# Tuning an antibody Fv against an acyl-CoA thioester hydrolase

A helical glutamine near the target's C terminus lies where two light-chain loops meet, offering them both its side chain and its backbone. The target is an acyl-CoA thioester hydrolase from Gammaproteobacteria, and the binder is an antibody Fv.

Target sequence: MKSFPLKPRFSETDAMGHINNTSIAVWFETARLEFLTDVFIDKGDGQPNWFMASQTIDYLSENLFGIEVRMDLSVIHIGNTSFKVGCKMYQNDKQTVRASAVLVHVDLATKKPTPIHDRMRAILEQELDADWL

Starting design: VH: QVQLVQSGAEVKKPGASVKVSCKASGYTYTRFAIHWVRQAPGQGLEWMGRINHNSPFIKYAPRLQDRVTMTRDTSTSTVYMELSSLRSEDTAVYYCARNRYDGGESKFYWGQGTTVTVSS VL: DVVMTQSPLSLPVTLGQPASISCKSSQSRSELVLTLFFNWFQQRPGQSPRRLIYEASKRDSGVPDRFSGSGSGTDFTLKISRVEAEDVGVYYCMQNIRSQWTFGQGTRLEIK

The predicted pose of the binder on its target:
């Protein structure tokens, strides 16, 4: 698990003073990219070739401007050609968001899904939280 | 071609701080991490932490996290390690190091080391 | 906390004879994870460390073939088939897991 702090920006608020849902999706994307860069930086290319196949974002309570967000990221599942990244977001230690994304390993030449081989699998396994839910 | 060149030896008094630099050369636009490792006289290698290039992640060894700060200057390809509240037991050679993977091959680079002496 | 335990800590060897150094990891991970991020380093007197072996058994560039690494599970071994005078120094194992480098205590190799 790796934690990523973020301060909400005023431009990310809606008319009711809550952080809008599209900004939360951007937060997840940014944190996911930084998480994966950090996971691979010592052990291989900074980011292997993959694309996002799907994501789910559960908005458990509103995020507020003026309060720092903690985003906790983990690998939560490793399949044959894909893996899943989970993110839990908190303000004042109360969970506000639960998100996950499925990423598919691709061969750049063919643009097709390709197996997660031993080295990439071992790297992802170091951050695996099988009990994430 | 990759080379890590460190700043020169330093003598400090207890309670002072020291800032050691590590300049990376022979690379261009690659993402990498620089690790810091120290070695007290007659002792083994102690990992101090790491700092990522172009990334917000820094990791400190728990034993040192209250006294160590790592920073970087991307314009000069230089990273810095600062250790505060120095004690005689901080007398050591301080190394920067980098592990690079490239197409399934691994390369490992050490700086030449920087001797820091803490004495009254 | 992760501990890498080397044995022996002091290794006097007769020139031309074999040497063997062991390292045990306290980590409870898959054999693949433990092996892929396992390294051996050599530090000659007055020099920076140098990597000899990576991925438990692969020789780094420019390392003589008298050096070999092996290991499975948590147990790893560095062997020198015939010790030469230039092999004097301290040898360290290291694992790179969860973005942290953990070194063994070191094994001092000396010529008798």
């Amino acid at each position: 698990m790796k934690s990523f702090p973020l301060k909400p920006r005023f431009s990310e608020t809606d008319a009711m003073g809550h952080i809008n849902n599209t900004s939360i999706a951007v937060w997840f994307e940014t944190a996911r990219l930084e998480f994966l860069t950090d996971v691979f930086i010592d052990k291989g290319d900074g980011q292997p070739n993959w694309f996002m196949a799907s994501q789910t974002i559960d908005y458990l309570s509103e995020n507020l401007f003026g309060i720092e967000v903690r985003m906790d990221l983990s690998v939560i599942h490793i399949g044959n050609t894909s893996f899943k990244v989970g993110c839990k977001m908190y303000q004042n230690d109360k969970q506000t968001v639960r998100a996950s994304a499925v990423l598919v390993h691709v061969d750049l030449a063919t643009k097709k899904p390709t197996p997660i081989h031993d080295r990439m699998r071992a790297i992802l396994e170091q951050e695996l939280d099988a009990d994430w839910l | 071609q990759v080379q890590l060149v460190q700043s020169g030896a330093e003598v400090k008094k207890p309670g002072a701080s020291v800032k050691v630099s590590c300049k990376a050369s022979g690379y261009t636009y690659t993402r990498f991490a620089i690790h810091w490792v120290r070695q007290a006289p007659g002792q083994g290698l102690e990992w101090m932490g790491r700092i990522n290039h172009n990334s917000p992640f820094i990791k400190y060894a728990p034993r040192l996290q209250d006294r160590v700060t790592m920073t970087r200057d991307t314009s000069t390809s230089t990273v810095y390690m600062e250790l505060s509240s120095l004690r005689s037991e901080d007398t050591a050679v301080y190394y920067c190091a980098r592990n690079r993977y490239d197409g399934g091959e691994s390369k490992f680079y050490w700086g030449q080391g920087t001797t820091v002496t803490v004495s009254s | 906390d992760v501990v890498m335990t080397q044995s022996p800590l002091s290794l006097p060897v007769t020139l031309g004879q074999p040497a063997s150094i062991s390292c045990k990891s306290s980590q409870s991970r898959s054999e693949l994870v433990l092996t892929l991020f396992f390294n051996w380093f050599q530090q000659r007197p007055g020099q920076s460390p140098r990597r000899l072996i990576y991925e438990a058994s692969k020789r780094d560039s420019g390392v003589p073939d008298r050096f070999s690494g092996s290991g499975s599970g948590t147990d790893f071994t560095l062997k020198i088939s015939r010790v030469e005078a230039e092999d004097v120094g301290v040898y360290y194992c290291m694992q790179n897991i969860r973005s942290q480098w953990t070194f063994g205590q070191g094994t001092r190799l000396e010529i008798k």

All structures here are predicted, and every binding outcome is computed from them rather than measured. Binder residues carry H: or L: for the heavy or light chain, target residues have no prefix, and numbering runs sequentially along each chain. Each design makes one change to the incumbent, the best design so far.

## Design 1: L:F37I

L:Phe37 in CDR-L1 rests against Lys43, Ala122, Ile123 and Gln126. Modeling suggests that L:F37I greatly loosens binding, so phenylalanine stays. The complex can no longer be placed reliably. Isoleucine probably lacks the breadth to span the target's loop and helix.

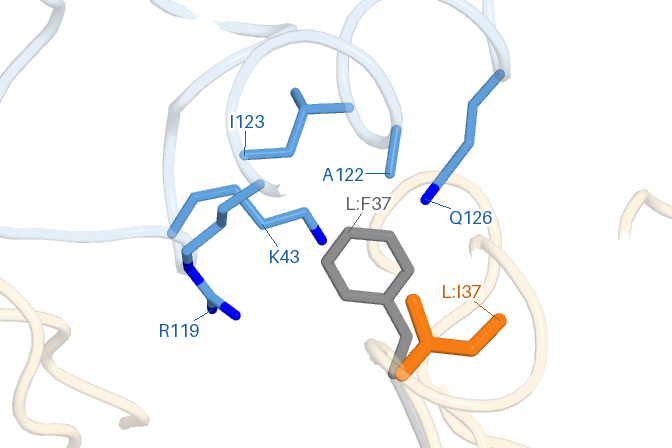
L:F37I beside Lys43, Ala122, Ile123 and Gln126, with the old side chain gray, the new one orange and target residues blue. Here and below, any dashes link polar atoms that lie close in one sampled model; some don't hold up in repeat predictions, and the text doesn't count them.

## Design 2: L:E55K

L:Glu55 in CDR-L2 forms a salt bridge with Arg119. Once L:E55K is in the sequence, predicted affinity is about the same, and the incumbent stands. Lysine finds no lasting partner, but new contacts elsewhere, including a salt bridge from H:Arg50 to Asp42, may compensate.

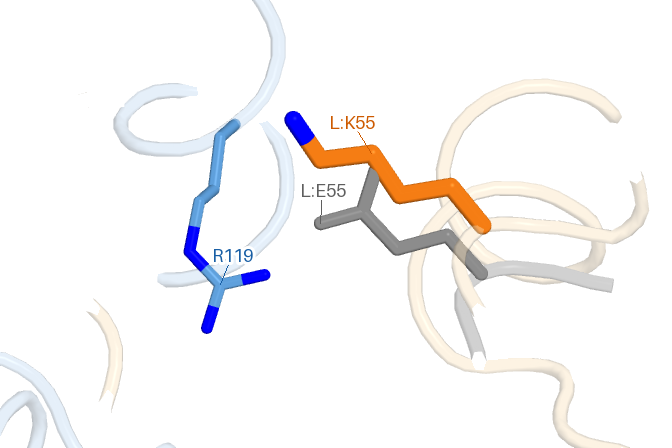
L:E55K beside Arg119.

## Design 3: L:F37V

Valine now replaces the L:Phe37 ring between Lys43 and the Gln126 helix. Computed binding is far weaker, and the change is dropped. As with isoleucine, no dependable binding geometry emerges, suggesting that short, branched side chains cannot fill this space.

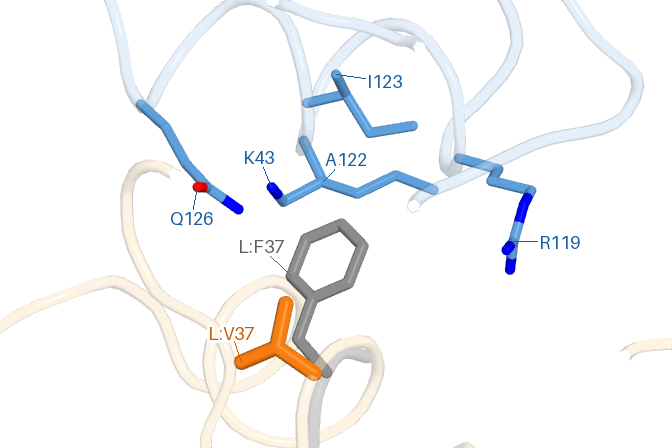
L:F37V beside Lys43, Ala122, Ile123 and Gln126.

## Design 4: L:F38L

Neighboring L:Phe38 has no persistent contact with the target. With L:F38L, predicted affinity stays about where it was, as does the incumbent. Leucine is equally uninvolved, which probably explains the tolerance.

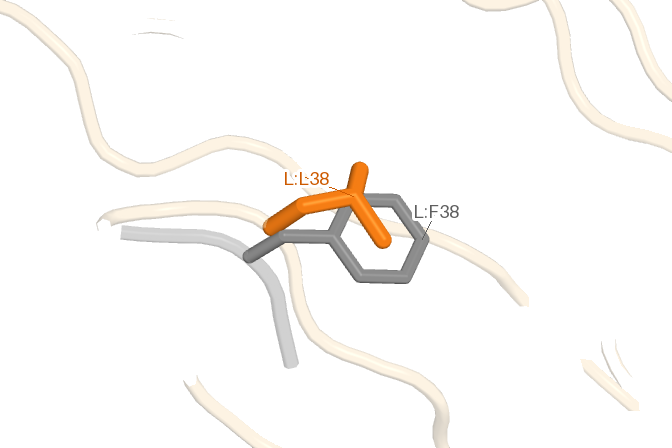
L:F38L, with no target residue near enough to draw.

## Design 5: L:L36D

L:Leu36 in CDR-L1 grazes Asp118, Arg119 and Ala122. The modeled complex suggests that L:L36D loosens binding sharply, so leucine stays. Aspartate gains a salt bridge and a backbone hydrogen bond to Arg119, but L:Arg29 and L:Ser30 lose their hydrogen bonds to Gln126 and Glu125. A carboxylate near Asp118 may unsettle the loop, and it is costly to strip of water.

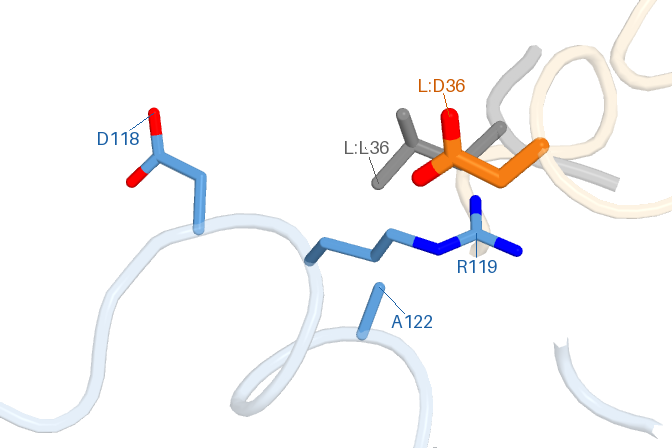
L:L36D beside Asp118, Arg119 and Ala122.

## Design 6: L:S30Y

L:Ser30 in CDR-L1 hydrogen-bonds to Glu125. Once L:S30Y is in place, expected affinity is lower, and serine is retained. Tyrosine only leans on Glu125, while L:Arg29 and L:Ile97 lose contacts with Gln126. The bulky ring may displace the light chain from this helix, outweighing new heavy-chain bonds to Asp42 and Asp45.

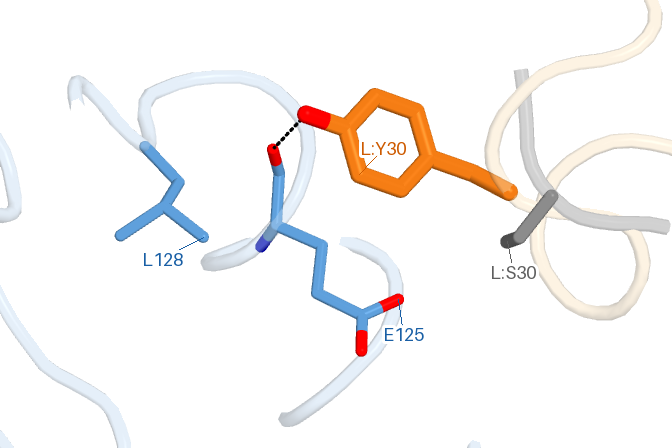
L:S30Y beside Glu125 and Leu128.

## Design 7: L:R98K

L:Arg98 in CDR-L3 lies against Gln126, hydrogen-bonding to it through both backbone and side chain. The computation for L:R98K gives tighter binding, making this the incumbent. Lysine keeps the packing and the bond from its own backbone, but loses the other. Elsewhere, H:Ala33 gains a backbone hydrogen bond to Asp42, H:Arg98 forms a salt bridge with that aspartate, and L:Ser99 bonds to Lys43. The benefit may therefore come from how the whole Fv settles.

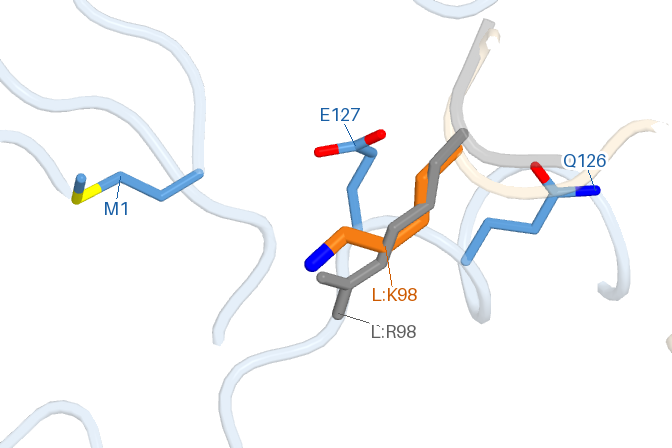
L:R98K beside Met1, Gln126 and Glu127.

## Design 8: H:N99F

H:Asn99 in CDR-H3 only brushes Asp42. With H:N99F, modeled affinity holds roughly level, and the change is not kept. The ring meets Lys43, but H:Ala33 and H:Arg98 release Asp42, so gains and losses may cancel.

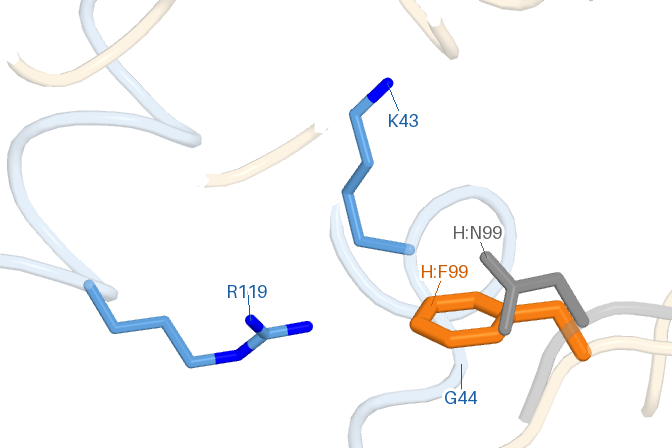
H:N99F beside Lys43, Gly44 and Arg119.

## Design 9: H:F57K

H:Phe57 in CDR-H2 nestles among Phe4, Glu34, Phe35 and Asp38. The model suggests that H:F57K loosens binding, so the incumbent stands. Lysine touches Phe4 and Asp38 and bonds to the Ser3 backbone, but gives up Glu34 and Phe35. Despite its acidic residues, this patch appears to prefer an aromatic ring to a positive charge.

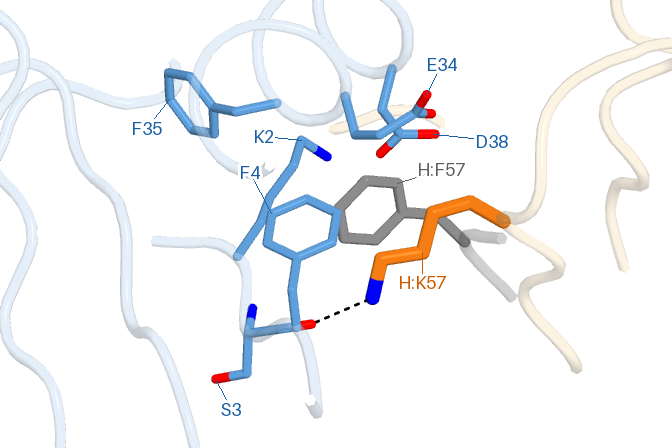
H:F57K beside Ser3, Phe4, Glu34, Phe35 and Asp38.

## Design 10: H:F32H

H:Phe32 in CDR-H1 makes glancing contact with Ile41 and Asp42. Once H:F32H is introduced, predicted affinity is lower, and the change is discarded. Histidine skims Ile41 alone. Asp42 gains a bond from H:His35 but loses those from H:Ala33 and H:Arg98, so phenylalanine may help by positioning its neighbors.

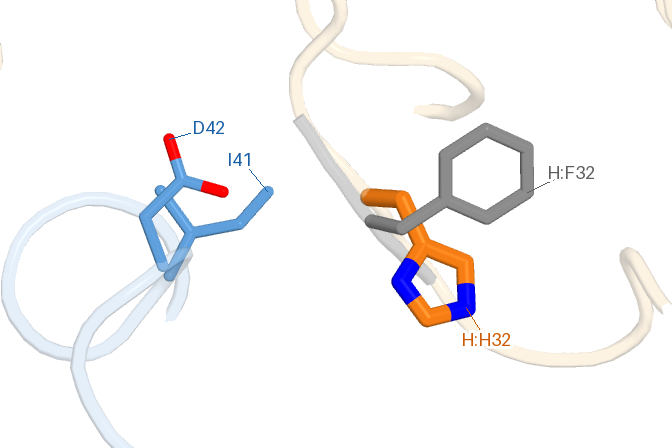
H:F32H beside Ile41 and Asp42.

## Design 11: L:R29Y

L:Arg29 in CDR-L1 hydrogen-bonds to the Gln126 backbone. Computed binding for L:R29Y is tighter, and the change joins L:R98K in the incumbent. Tyrosine hardly reaches Glu125 and Gln126. L:Ser30 gains a backbone hydrogen bond to Glu125, while L:Ser99 loses its bond to Lys43. These contacts do not clearly explain the gain.

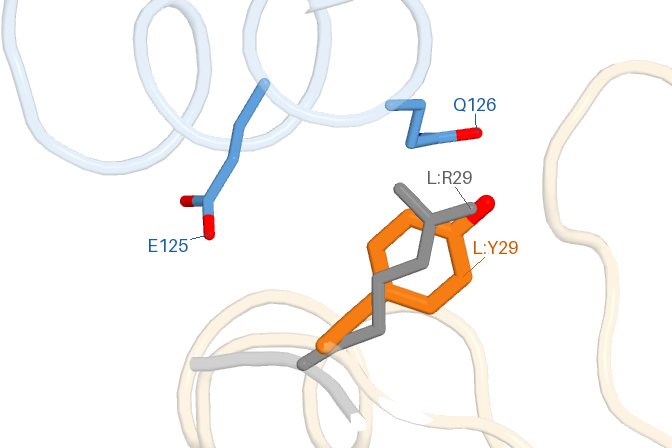
L:R29Y beside Glu125 and Gln126.

## Design 12: L:S99W

L:Ser99 in CDR-L3 hydrogen-bonds to Lys2. With L:S99W, expected affinity scarcely moves, so serine stays. Tryptophan spreads over Lys2, Val39 and Lys43, perhaps just repaying the lost hydrogen bond and a lost contact between H:Phe57 and Phe35.

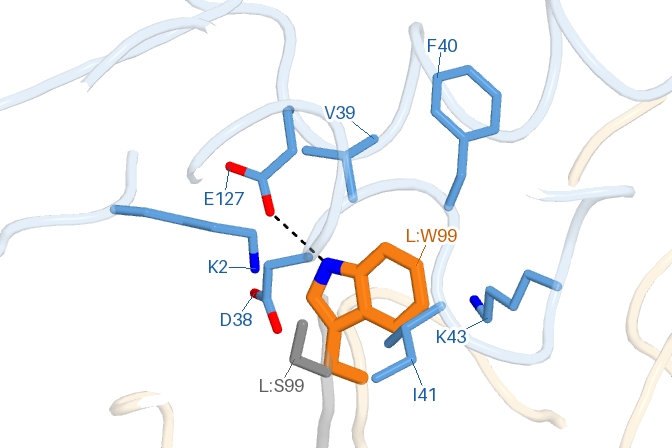
L:S99W beside Lys2, Val39 and Lys43.

## Design 13: L:L36H

Histidine replaces L:Leu36 at the fringe of Asp118, Arg119 and Ala122. The modeled complex suggests little change in binding, and the incumbent remains. Histidine settles against Arg119 and Ala122, while L:Ser30 loses its backbone bond to Glu125. Being mostly neutral, histidine may escape the penalty that aspartate pays here.

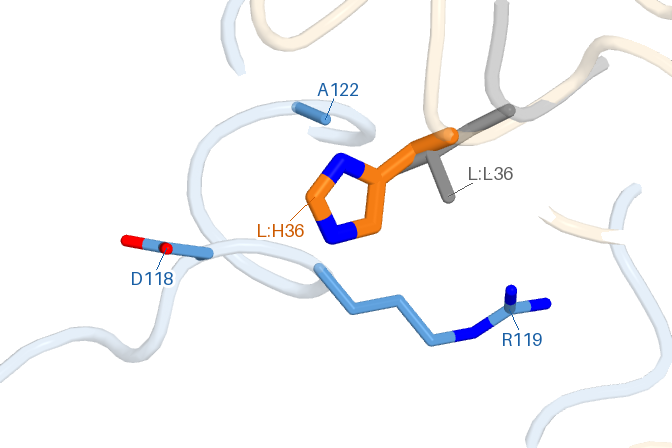
L:L36H beside Asp118, Arg119 and Ala122.

## Design 14: H:P56I

H:Pro56 in CDR-H2 sits against Glu34. Once H:P56I is in the sequence, predicted affinity is higher, and this design becomes the incumbent. Isoleucine reaches Phe4 as well as Glu34, extending the nonpolar contact beside H:Phe57. H:His53 now meets Ile41 and H:Asn54 bonds to Glu34, although H:Arg31 leaves Thr37. Removing proline's backbone constraint may let the loop fit more closely.

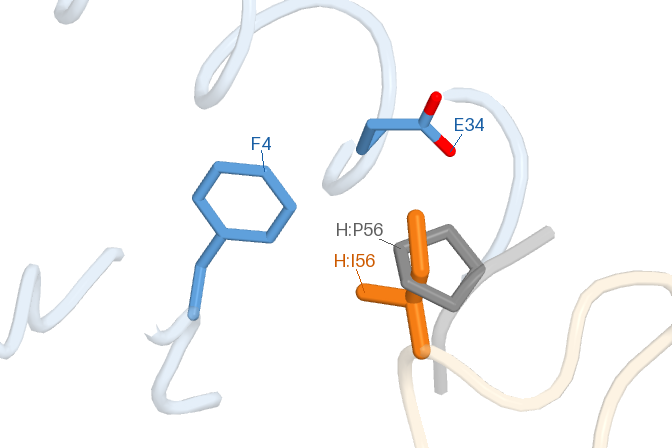
H:P56I beside Phe4 and Glu34.

## Design 15: H:N99F

In this incumbent, H:Asn99 still has only marginal contact with Asp42. Computed binding for H:N99F is again essentially unaltered, and asparagine stays. The ring finds Lys43 as before, while H:Phe57 loses Ser3. The added packing seems to bring no net benefit in either background.

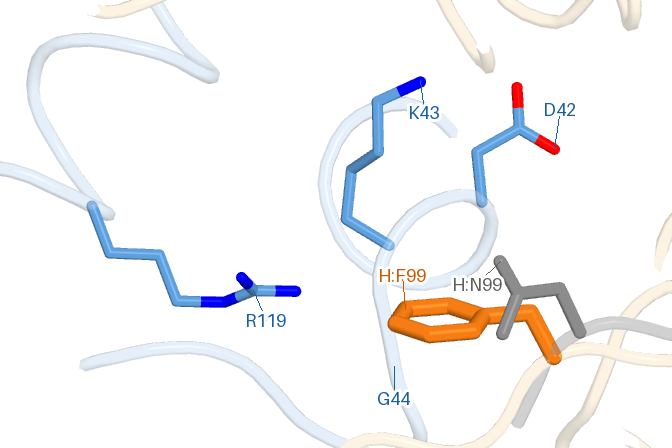
H:N99F beside Asp42, Lys43, Gly44 and Arg119.

## Design 16: H:A33S

H:Ala33 in CDR-H1 bonds to Asp42 through its backbone. With H:A33S, predicted affinity stays much the same, and alanine is kept. Serine preserves that bond and adds one from its hydroxyl, which may merely replace a bond to water.

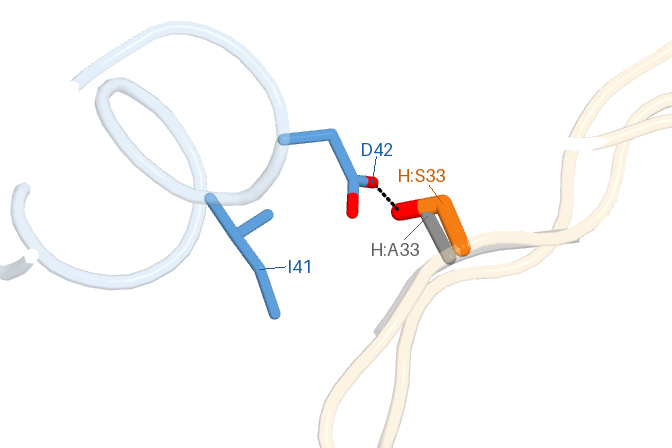
H:A33S beside Ile41 and Asp42.

## Design 17: H:N54S

H:Asn54 in CDR-H2 hydrogen-bonds to Glu34. The model suggests that H:N54S leaves binding about the same, so the incumbent stands. The shorter serine only just reaches Glu34, implying that the original bond contributes little.

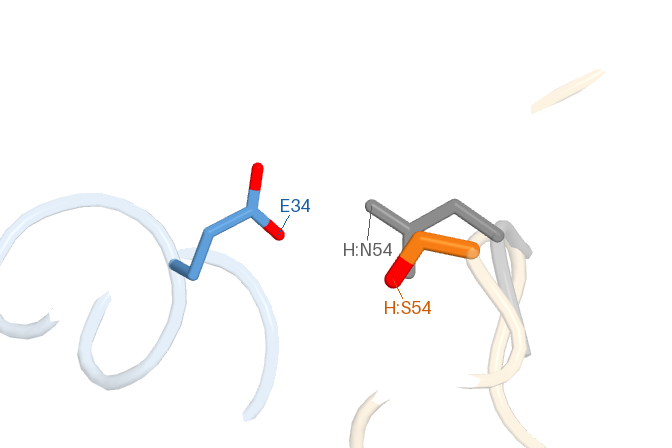
H:N54S beside Glu34.

## L:R98K + L:R29Y + H:P56I

The best design overall carries these three changes. Its interface is modeled with confidence, and it is predicted to bind far more tightly than the starting Fv.

Final design: VH: QVQLVQSGAEVKKPGASVKVSCKASGYTYTRFAIHWVRQAPGQGLEWMGRINHNSIFIKYAPRLQDRVTMTRDTSTSTVYMELSSLRSEDTAVYYCARNRYDGGESKFYWGQGTTVTVSS VL: DVVMTQSPLSLPVTLGQPASISCKSSQSYSELVLTLFFNWFQQRPGQSPRRLIYEASKRDSGVPDRFSGSGSGTDFTLKISRVEAEDVGVYYCMQNIKSQWTFGQGTRLEIK

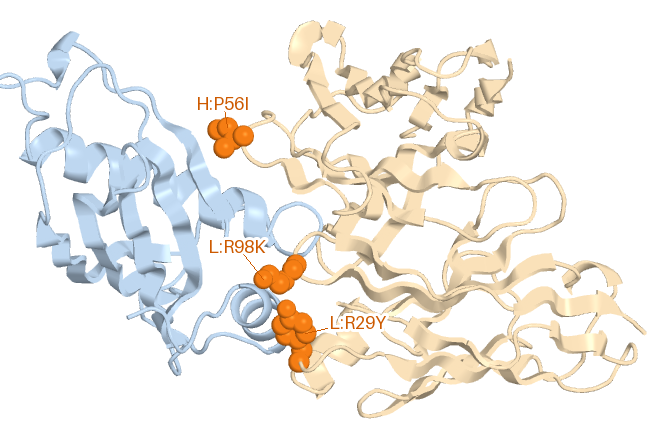
The final complex, with the target pale blue, the binder pale orange and the side chains of L:R98K + L:R29Y + H:P56I as orange spheres.

## What this target wants from a binder

The predictions favor two aromatic anchors: L:Phe37 between Lys43 and the Gln126 helix, and H:Phe57 against Phe4 and Phe35, with nonpolar H:Ile56 alongside. Near Glu125 and Gln126 they favor small, polar L:Ser30, and prefer L:Tyr29 and L:Lys98 to arginines. They also favor keeping H:Phe32, possibly because it helps the H:Ala33 backbone and H:Arg98 hold Asp42.

They disfavor branched aliphatic replacements for L:Phe37, lysine for H:Phe57, aspartate for L:Leu36 and a bulky ring for L:Ser30. Extra packing on Lys43 brings no clear predicted gain, and an added hydrogen bond or salt bridge is best judged alongside the contacts lost around it.